Side-chain edits in a nanobody designed against a DUF3572 domain-containing protein

The target is a DUF3572 domain-containing protein from Hyphomicrobiales.

Target sequence, possibly one domain of the protein: MTPEAAETLALEAISFIAGDEDLVAGLFDQTGMGVDELRDALGNADTVGQTLAGVLDYLLMNDEWVLNFAEQVNIAPEKVLSARVALPGGQHWGSI

Starting nanobody (VHH), numbered sequentially along the chain: EVQLVESGGGLVQAGGSLRLSCVASGITANTNFMAWYRQPPGNERDWVATILKNLKLYADSVKGRFTVSRDNAKNTLYLQMNSLEPEDTATYYCWDIIRKIWGQGTLVTVSS

In silico complex, binder last:
């Protein structure tokens, strides 16, 4: 999976998370970011990739979330992990 | 290559309206994941609005006055600005989140 395709999938994951108030709250708790910090990070070429990797890390904590997201965007569920591997820090995931 | 070109800026009196356009051009251009930012004179760049396909997000300072939209057939992102105030004076930029490119900017001046 290309980094661009992985970032695309991670941005779609933000839309999925935004549709559920409990998921939004958990994302901000896990990342330590608020809404303003997330949007500022997405407006900086140096931080976009790492920020999107953090979004996928959160989603990957729960298999049911991954399955629901994959169904919503019509992809195979294993592509979520493939996307994480293609983003910054993904080498750690690929060893699993 | 993808390029972004903003237009629609100009001088307007307080309470007026403007519509900004951002045209994305290039073989791989699309407007699925875009944002509007603005830089007031002598100040830092501020976030205005983000669009992630059908999800639209706005800064509190513009909520209810500004509307972001897309025309997929034209690869164009829009910002409809209503009830403009002098504090809205800035250079407005569109941003492609995936390709990490800025447009050139379009100046909006709101006079009292």
């Amino acid at each position: 999976m290309t980094p661009e395709a992985a970032e695309t999938l991670a941005l779609e994951a933000i839309s999925f998370i935004a549709g559920d108030e409990d998921l939004v709250a958990g994302l901000f708790d896990q990342t330590g970011m608020g809404v303003d910090e997330l949007r500022d990070a997405l407006g900086n070429a140096d931080t976009v990739g790492q920020t999107l990797a953090g979004v996928l890390d959160y989603l990957l904590m729960n298999d049911e979330w991954v399955l629901n997201f994959a169904e919503q965007v019509n992809i195979a569920p294993e592509k979520v992990l493939s996307a994480r591997v293609a983003l910054p820090g993904g080498q750690h995931w690929g060893s699993i | 290559e993808v390029q972004l070109v903003e237009s629609g800026g100009g001088l307007v009196q307080a309470g007026g309206s403007l519509r900004l356009s951002c045209v994305a051009s290039g073989i791989t251009a699309n407007t699925n994941f875009m944002a509007w930012y603005r830089q007031p004179p002598g100040n830092e760049r501020d976030w205005v609005a983000t669009i992630l396909k059908n999800l639209k997000l706005y800064a509190d300072s513009v909520k209810g006055r500004f509307t972001v939209s897309r025309d997929n057939a034209k690869n164009t992102l829009y910002l409809q600005m209503n009830s403009l105030e002098p504090e809205d004076t800035a250079t407005y930029y569109c941003w492609d989140i995936i390709r990490k490119i800025w447009g050139q900017g379009t100046l909006v001046t709101v006079s009292s």

All structures and outcomes here are computed rather than measured, and real binding may differ.

In the predictions, I98->H appears highly detrimental to binding. The binder's I98, in CDR3, lies against the target's helical residues E4, E7, T8 and L11, whereas the histidine mutant cannot be placed reliably on the target. A polar ring may be a poor substitute for a branched hydrocarbon here.

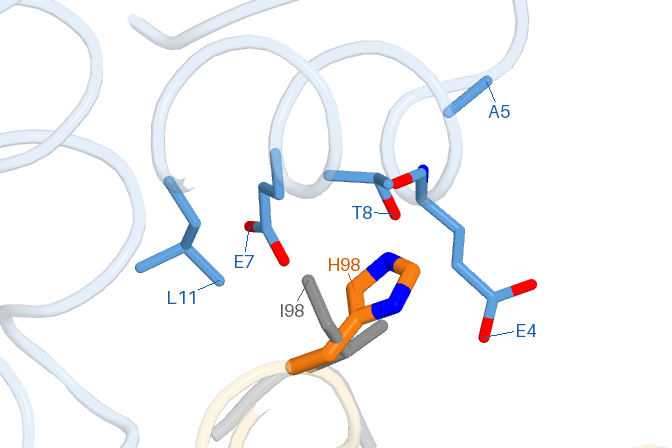
I98->H laid onto the earlier design's pose near target E4, E7, T8 and L11, with the old side chain gray, the new one orange and target residues blue. Only one of the repeated predictions is pictured each time, with dashes for its possible hydrogen bonds; the text goes by what most predictions agree on, which may be fewer bonds.

Against the target, F33->R + L55->Y makes for a much worse predicted binder, with no dependable pose. Before the edits, F33 in CDR1 covers the target's T8, L11 and E12, and L55 in CDR2 meets its S15 and A18. Both edits add polarity to hydrophobic contacts, but their effects cannot be separated.

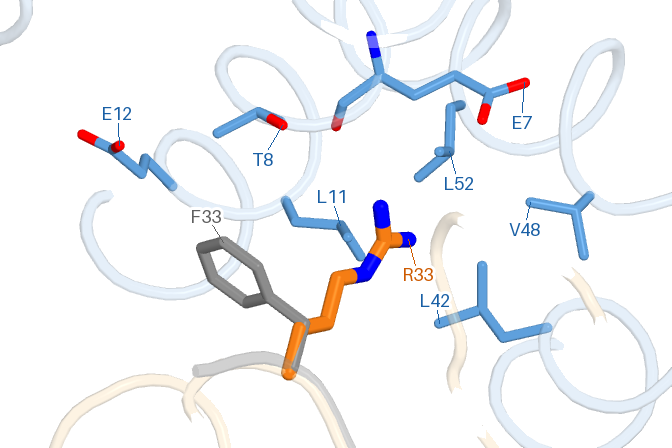
F33->R laid onto the earlier design's pose, with target residues including T8, L11 and E12.

The predicted effect of L52->I on binding is positive. The binder's CDR2 leucine touches only target I14, while isoleucine reaches both L11 and I14, although binder F33 loses contact with target E12. Moving the branch closer to the backbone probably fits this hydrophobic patch better. The mutant becomes the best design so far.

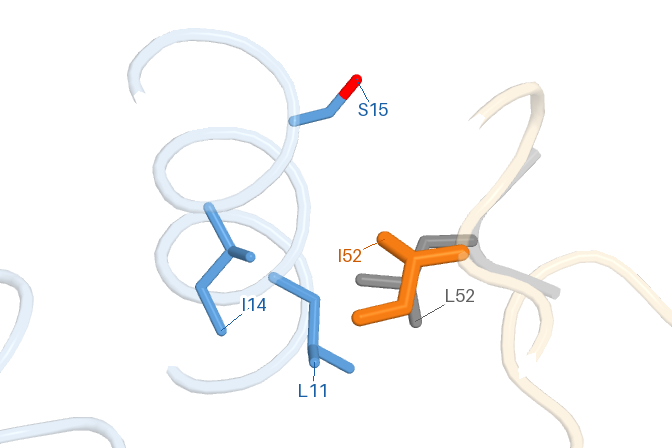
L52->I with target L11, I14 and S15.

Given F33->H, the mutant is expected to fall short of the best design so far in binding the target. Phenylalanine contacts target T8 and L11, and histidine keeps only L11, while binder L55 picks up target S15. The smaller, more polar ring seems to cover the helix less well, and F33 stays.

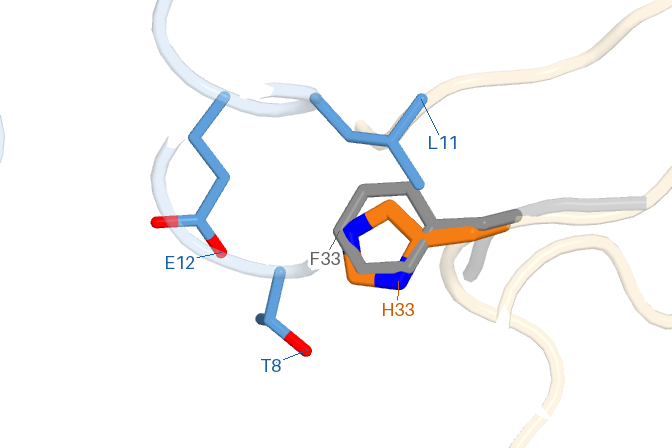
F33->H with target T8, L11 and E12.

With L55->F + I97->Y on the binder, predicted affinity drops sharply relative to the best design so far. The binder's L55 rests on target A18, and its CDR3 residue I97 on target L11. With rings at both positions the complex is uncertain. Crowding is plausible, though neither edit can be singled out.

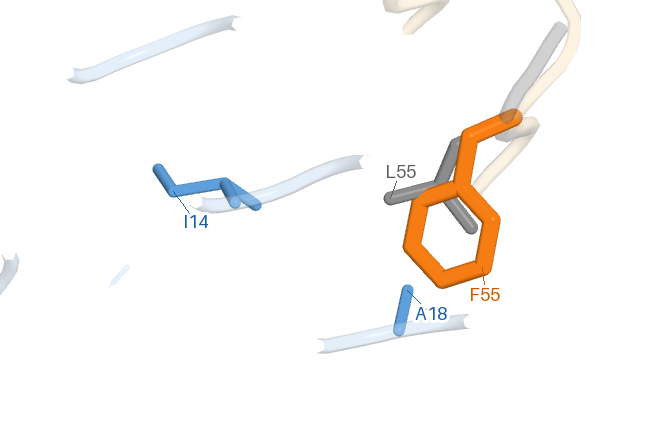
L55->F laid onto the earlier design's pose, with target I14 and A18.

Next to the best design so far, the I98->F mutant is predicted to bind far worse. The isoleucine's contacts with target E4, E7, T8 and L11 give way to an unresolved pose. Since both a nonpolar ring and histidine fare badly here, bulk or shape is a likelier problem than polarity alone.

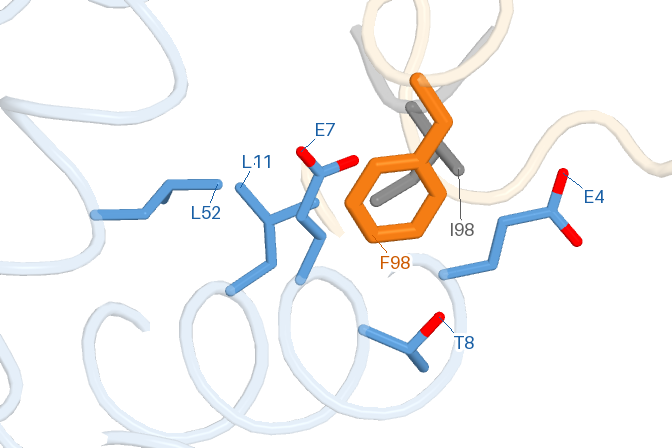
I98->F with target residues including E4, E7, T8 and L11.

N54->D + I98->V appears beneficial to modelled binding. Binder position 54, in CDR2, has no lasting target contact as either residue. Valine retains only target E4 from the isoleucine's contacts, and the neighboring binder R99 gains a salt bridge to E4. A compact side chain may let CDR3 settle differently, but the gain cannot be assigned to either edit. Both are carried forward.

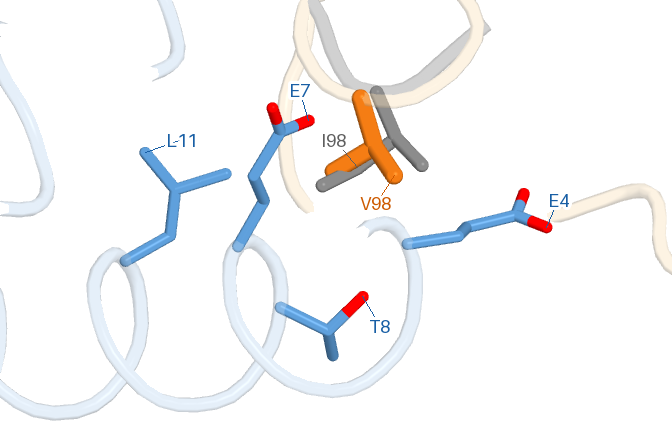
I98->V with target E4, E7, T8 and L11.

F33->Q makes for a much worse binder in the prediction. In the best design so far, F33 spans target T8, L11 and E12, whereas glutamine meets only L11. Binder I52 also loses target I14, while L55 gains target S15. A flexible amide probably cannot replace the ring's broad nonpolar face.

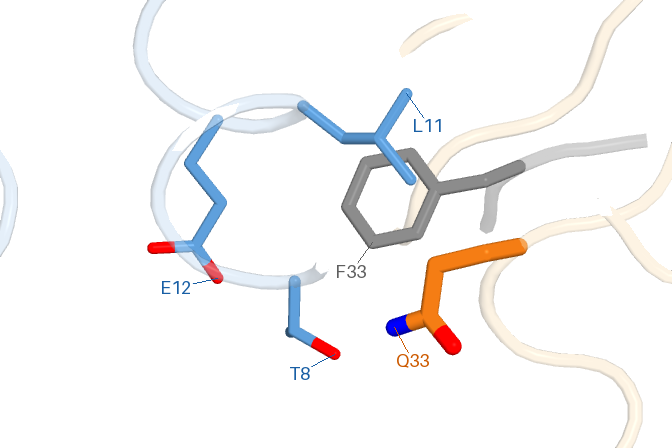
F33->Q with target T8, L11 and E12.

The computed effect of F33->M on binding is strongly negative. The ring's contacts with target T8, L11 and E12 are replaced by no trustworthy arrangement. Methionine is hydrophobic, so together with histidine and glutamine this suggests that the site needs phenylalanine's shape as well as its nonpolar character.

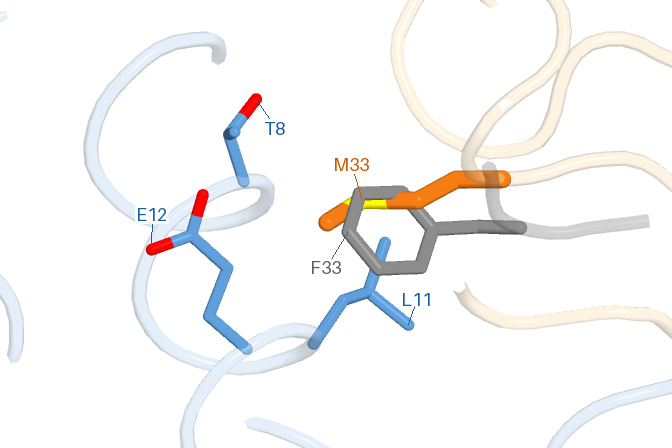
F33->M with target T8, L11 and E12.

Given W95->F, the mutant is expected to bind far less well than the best design so far. The CDR3 tryptophan hydrogen-bonds to the backbone of target L42 and lies against G43 and the loop residue A45. Phenylalanine, lacking the indole NH, keeps only A45. The interface also rearranges: binder R99 loses its salt bridge to target E4, and K100 leaves target A45 and V48. New contacts do not compensate, although binder Y37 hydrogen-bonds to the target's A45 backbone, W47 meets target G43, and D60 pairs with target R39. The tryptophan probably anchors the pose.

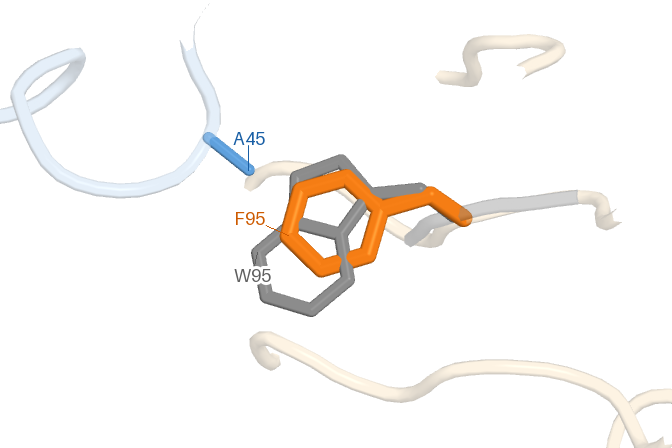
W95->F with target A45, the old binder laid onto the new pose.

With T31->V on the binder, predicted affinity increases. Neither side chain at this CDR1 position touches the target consistently, and the salt bridge from binder R99 to target E4 disappears. The contacts do not explain the gain, but that bridge seems dispensable. V31 joins the best design so far.

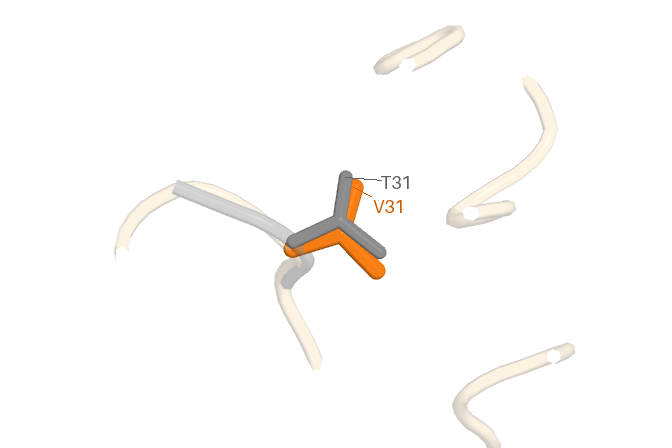
T31->V, with no target residue close enough to be drawn.

Compared with the best design so far, the I97->F mutant is predicted to bind much worse. The binder's isoleucine contacts both L11 and L42 of the target, and with phenylalanine no convincing pose emerges. A ring may be too bulky for the space by these leucines, which is also consistent with the earlier double mutant carrying Y97.

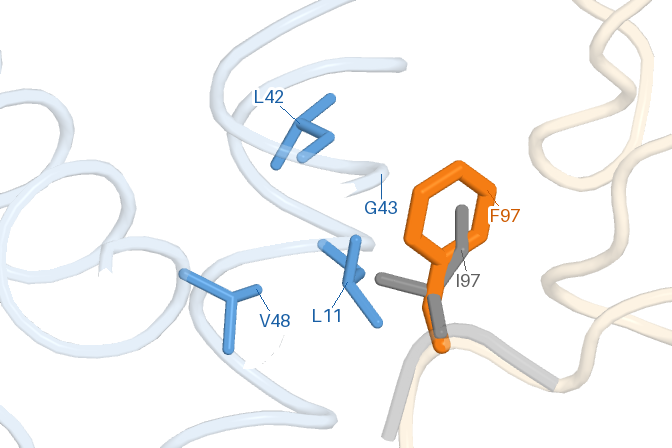
I97->F with target L11, L42, G43 and V48.

T50->E appears very detrimental to predicted binding. The binder's CDR2 threonine only grazes target R39. Glutamate forms no salt bridge with that arginine and instead lies against target L42, which binder I97 stops touching, while binder L57 gains contact with R39. An unpaired charge beside a hydrophobic residue is a likely cost.

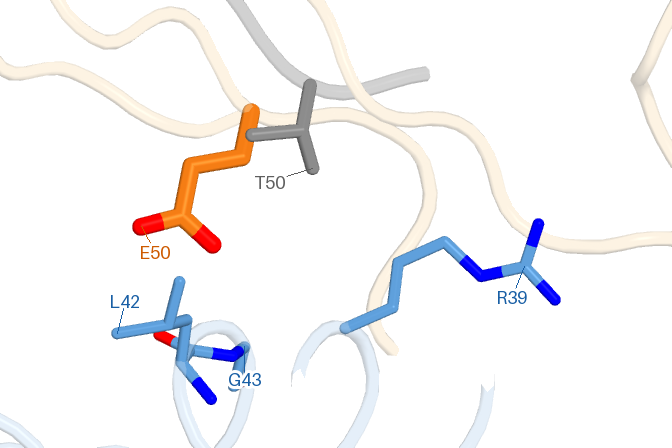
T50->E with target R39, L42 and G43.

Against the target, K53->R makes for a better predicted binder. The CDR2 lysine both rests against target E12 and forms a salt bridge with it, and arginine keeps the bridge. No new contact accounts for the gain, though the guanidinium group may pair more favorably with the carboxylate. R53 is carried forward.

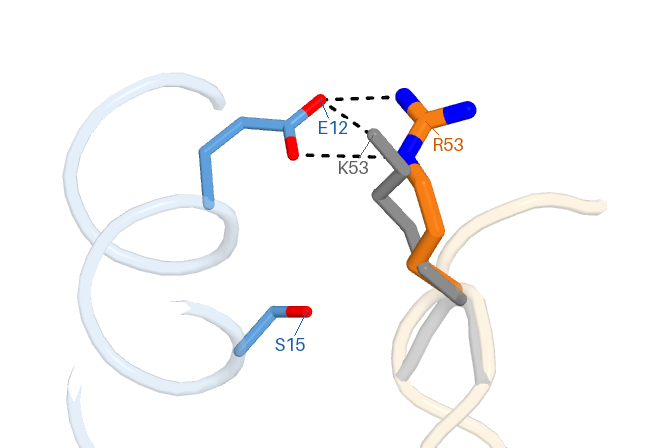
K53->R with target E12 and S15.

The modelled effect of I52->A on binding is strongly negative. The binder's isoleucine covers target L11 and I14, and the alanine mutant has no well-defined pose. A methyl group is probably too small to fill a space that leucine and, better still, isoleucine can occupy.

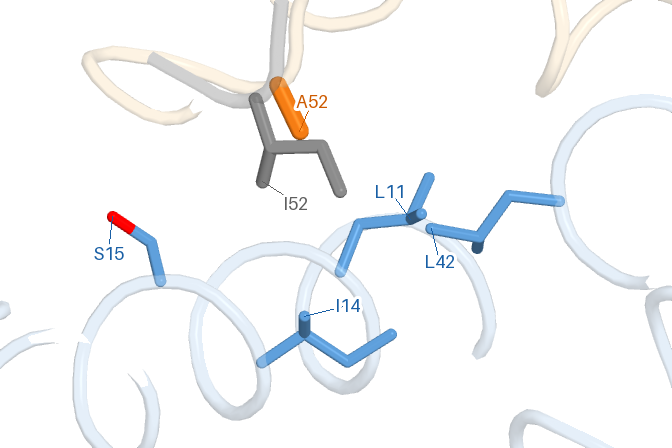
I52->A with target L11, I14, S15 and L42.

Given F33->W + R99->T, the mutant is expected to fall far short of the best design so far in binding. Tryptophan adds target T8 to the phenylalanine's contacts with L11 and E12, while threonine gives up the arginine's marginal touch on target E4. Elsewhere, binder W95 loses its hydrogen bond to the target's L42 backbone, and I97 loses L42 as well. The larger ring may shift the binder away from L42, but the two edits are not tested separately.

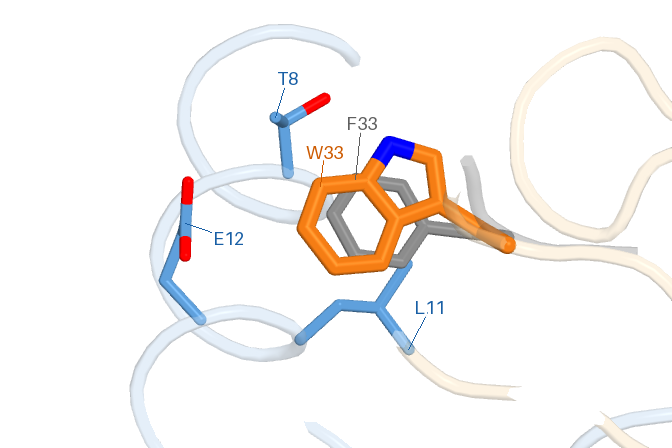
F33->W with target T8, L11 and E12.

The best design overall carries T31->V + L52->I + K53->R + N54->D + I98->V. It is predicted to bind far better than the starting nanobody, with a confidently modelled interface.

Final sequence: EVQLVESGGGLVQAGGSLRLSCVASGITANVNFMAWYRQPPGNERDWVATIIRDLKLYADSVKGRFTVSRDNAKNTLYLQMNSLEPEDTATYYCWDIVRKIWGQGTLVTVSS

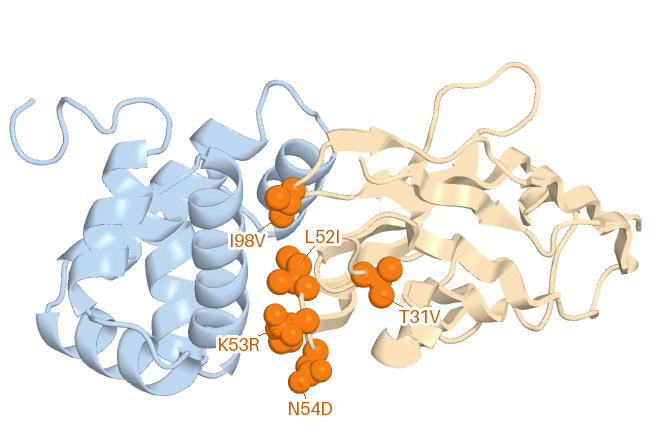
The whole final complex, with the target pale blue, the binder pale orange and side chains that differ from the start as orange spheres.

The predictions favor a binder that fits closely around the target's L11, I14 and L42. This calls for phenylalanine at binder position 33 and isoleucine at 52 and 97, with tryptophan at 95 to hydrogen-bond to the L42 backbone and cover G43 and A45. Positive side chains suit the target's glutamates, with R53 pairing with E12 and K100 with E7, the latter also lying against A45 and V48. Binder W47 on target R39, L55 on A18 and a small aliphatic residue at 98 on E4 complete the interface. Binder V31 is favored without a steady contact, and D54 and V98 are supported only as a pair.

The predictions disfavor rings at binder positions 97 and 98, alanine at 52, glutamate at 50, phenylalanine at 95, and histidine, glutamine or methionine at 33. Arginine or tryptophan at 33 and aromatic residues at 55 occur only in unfavorable double mutants, so the evidence against them is weaker.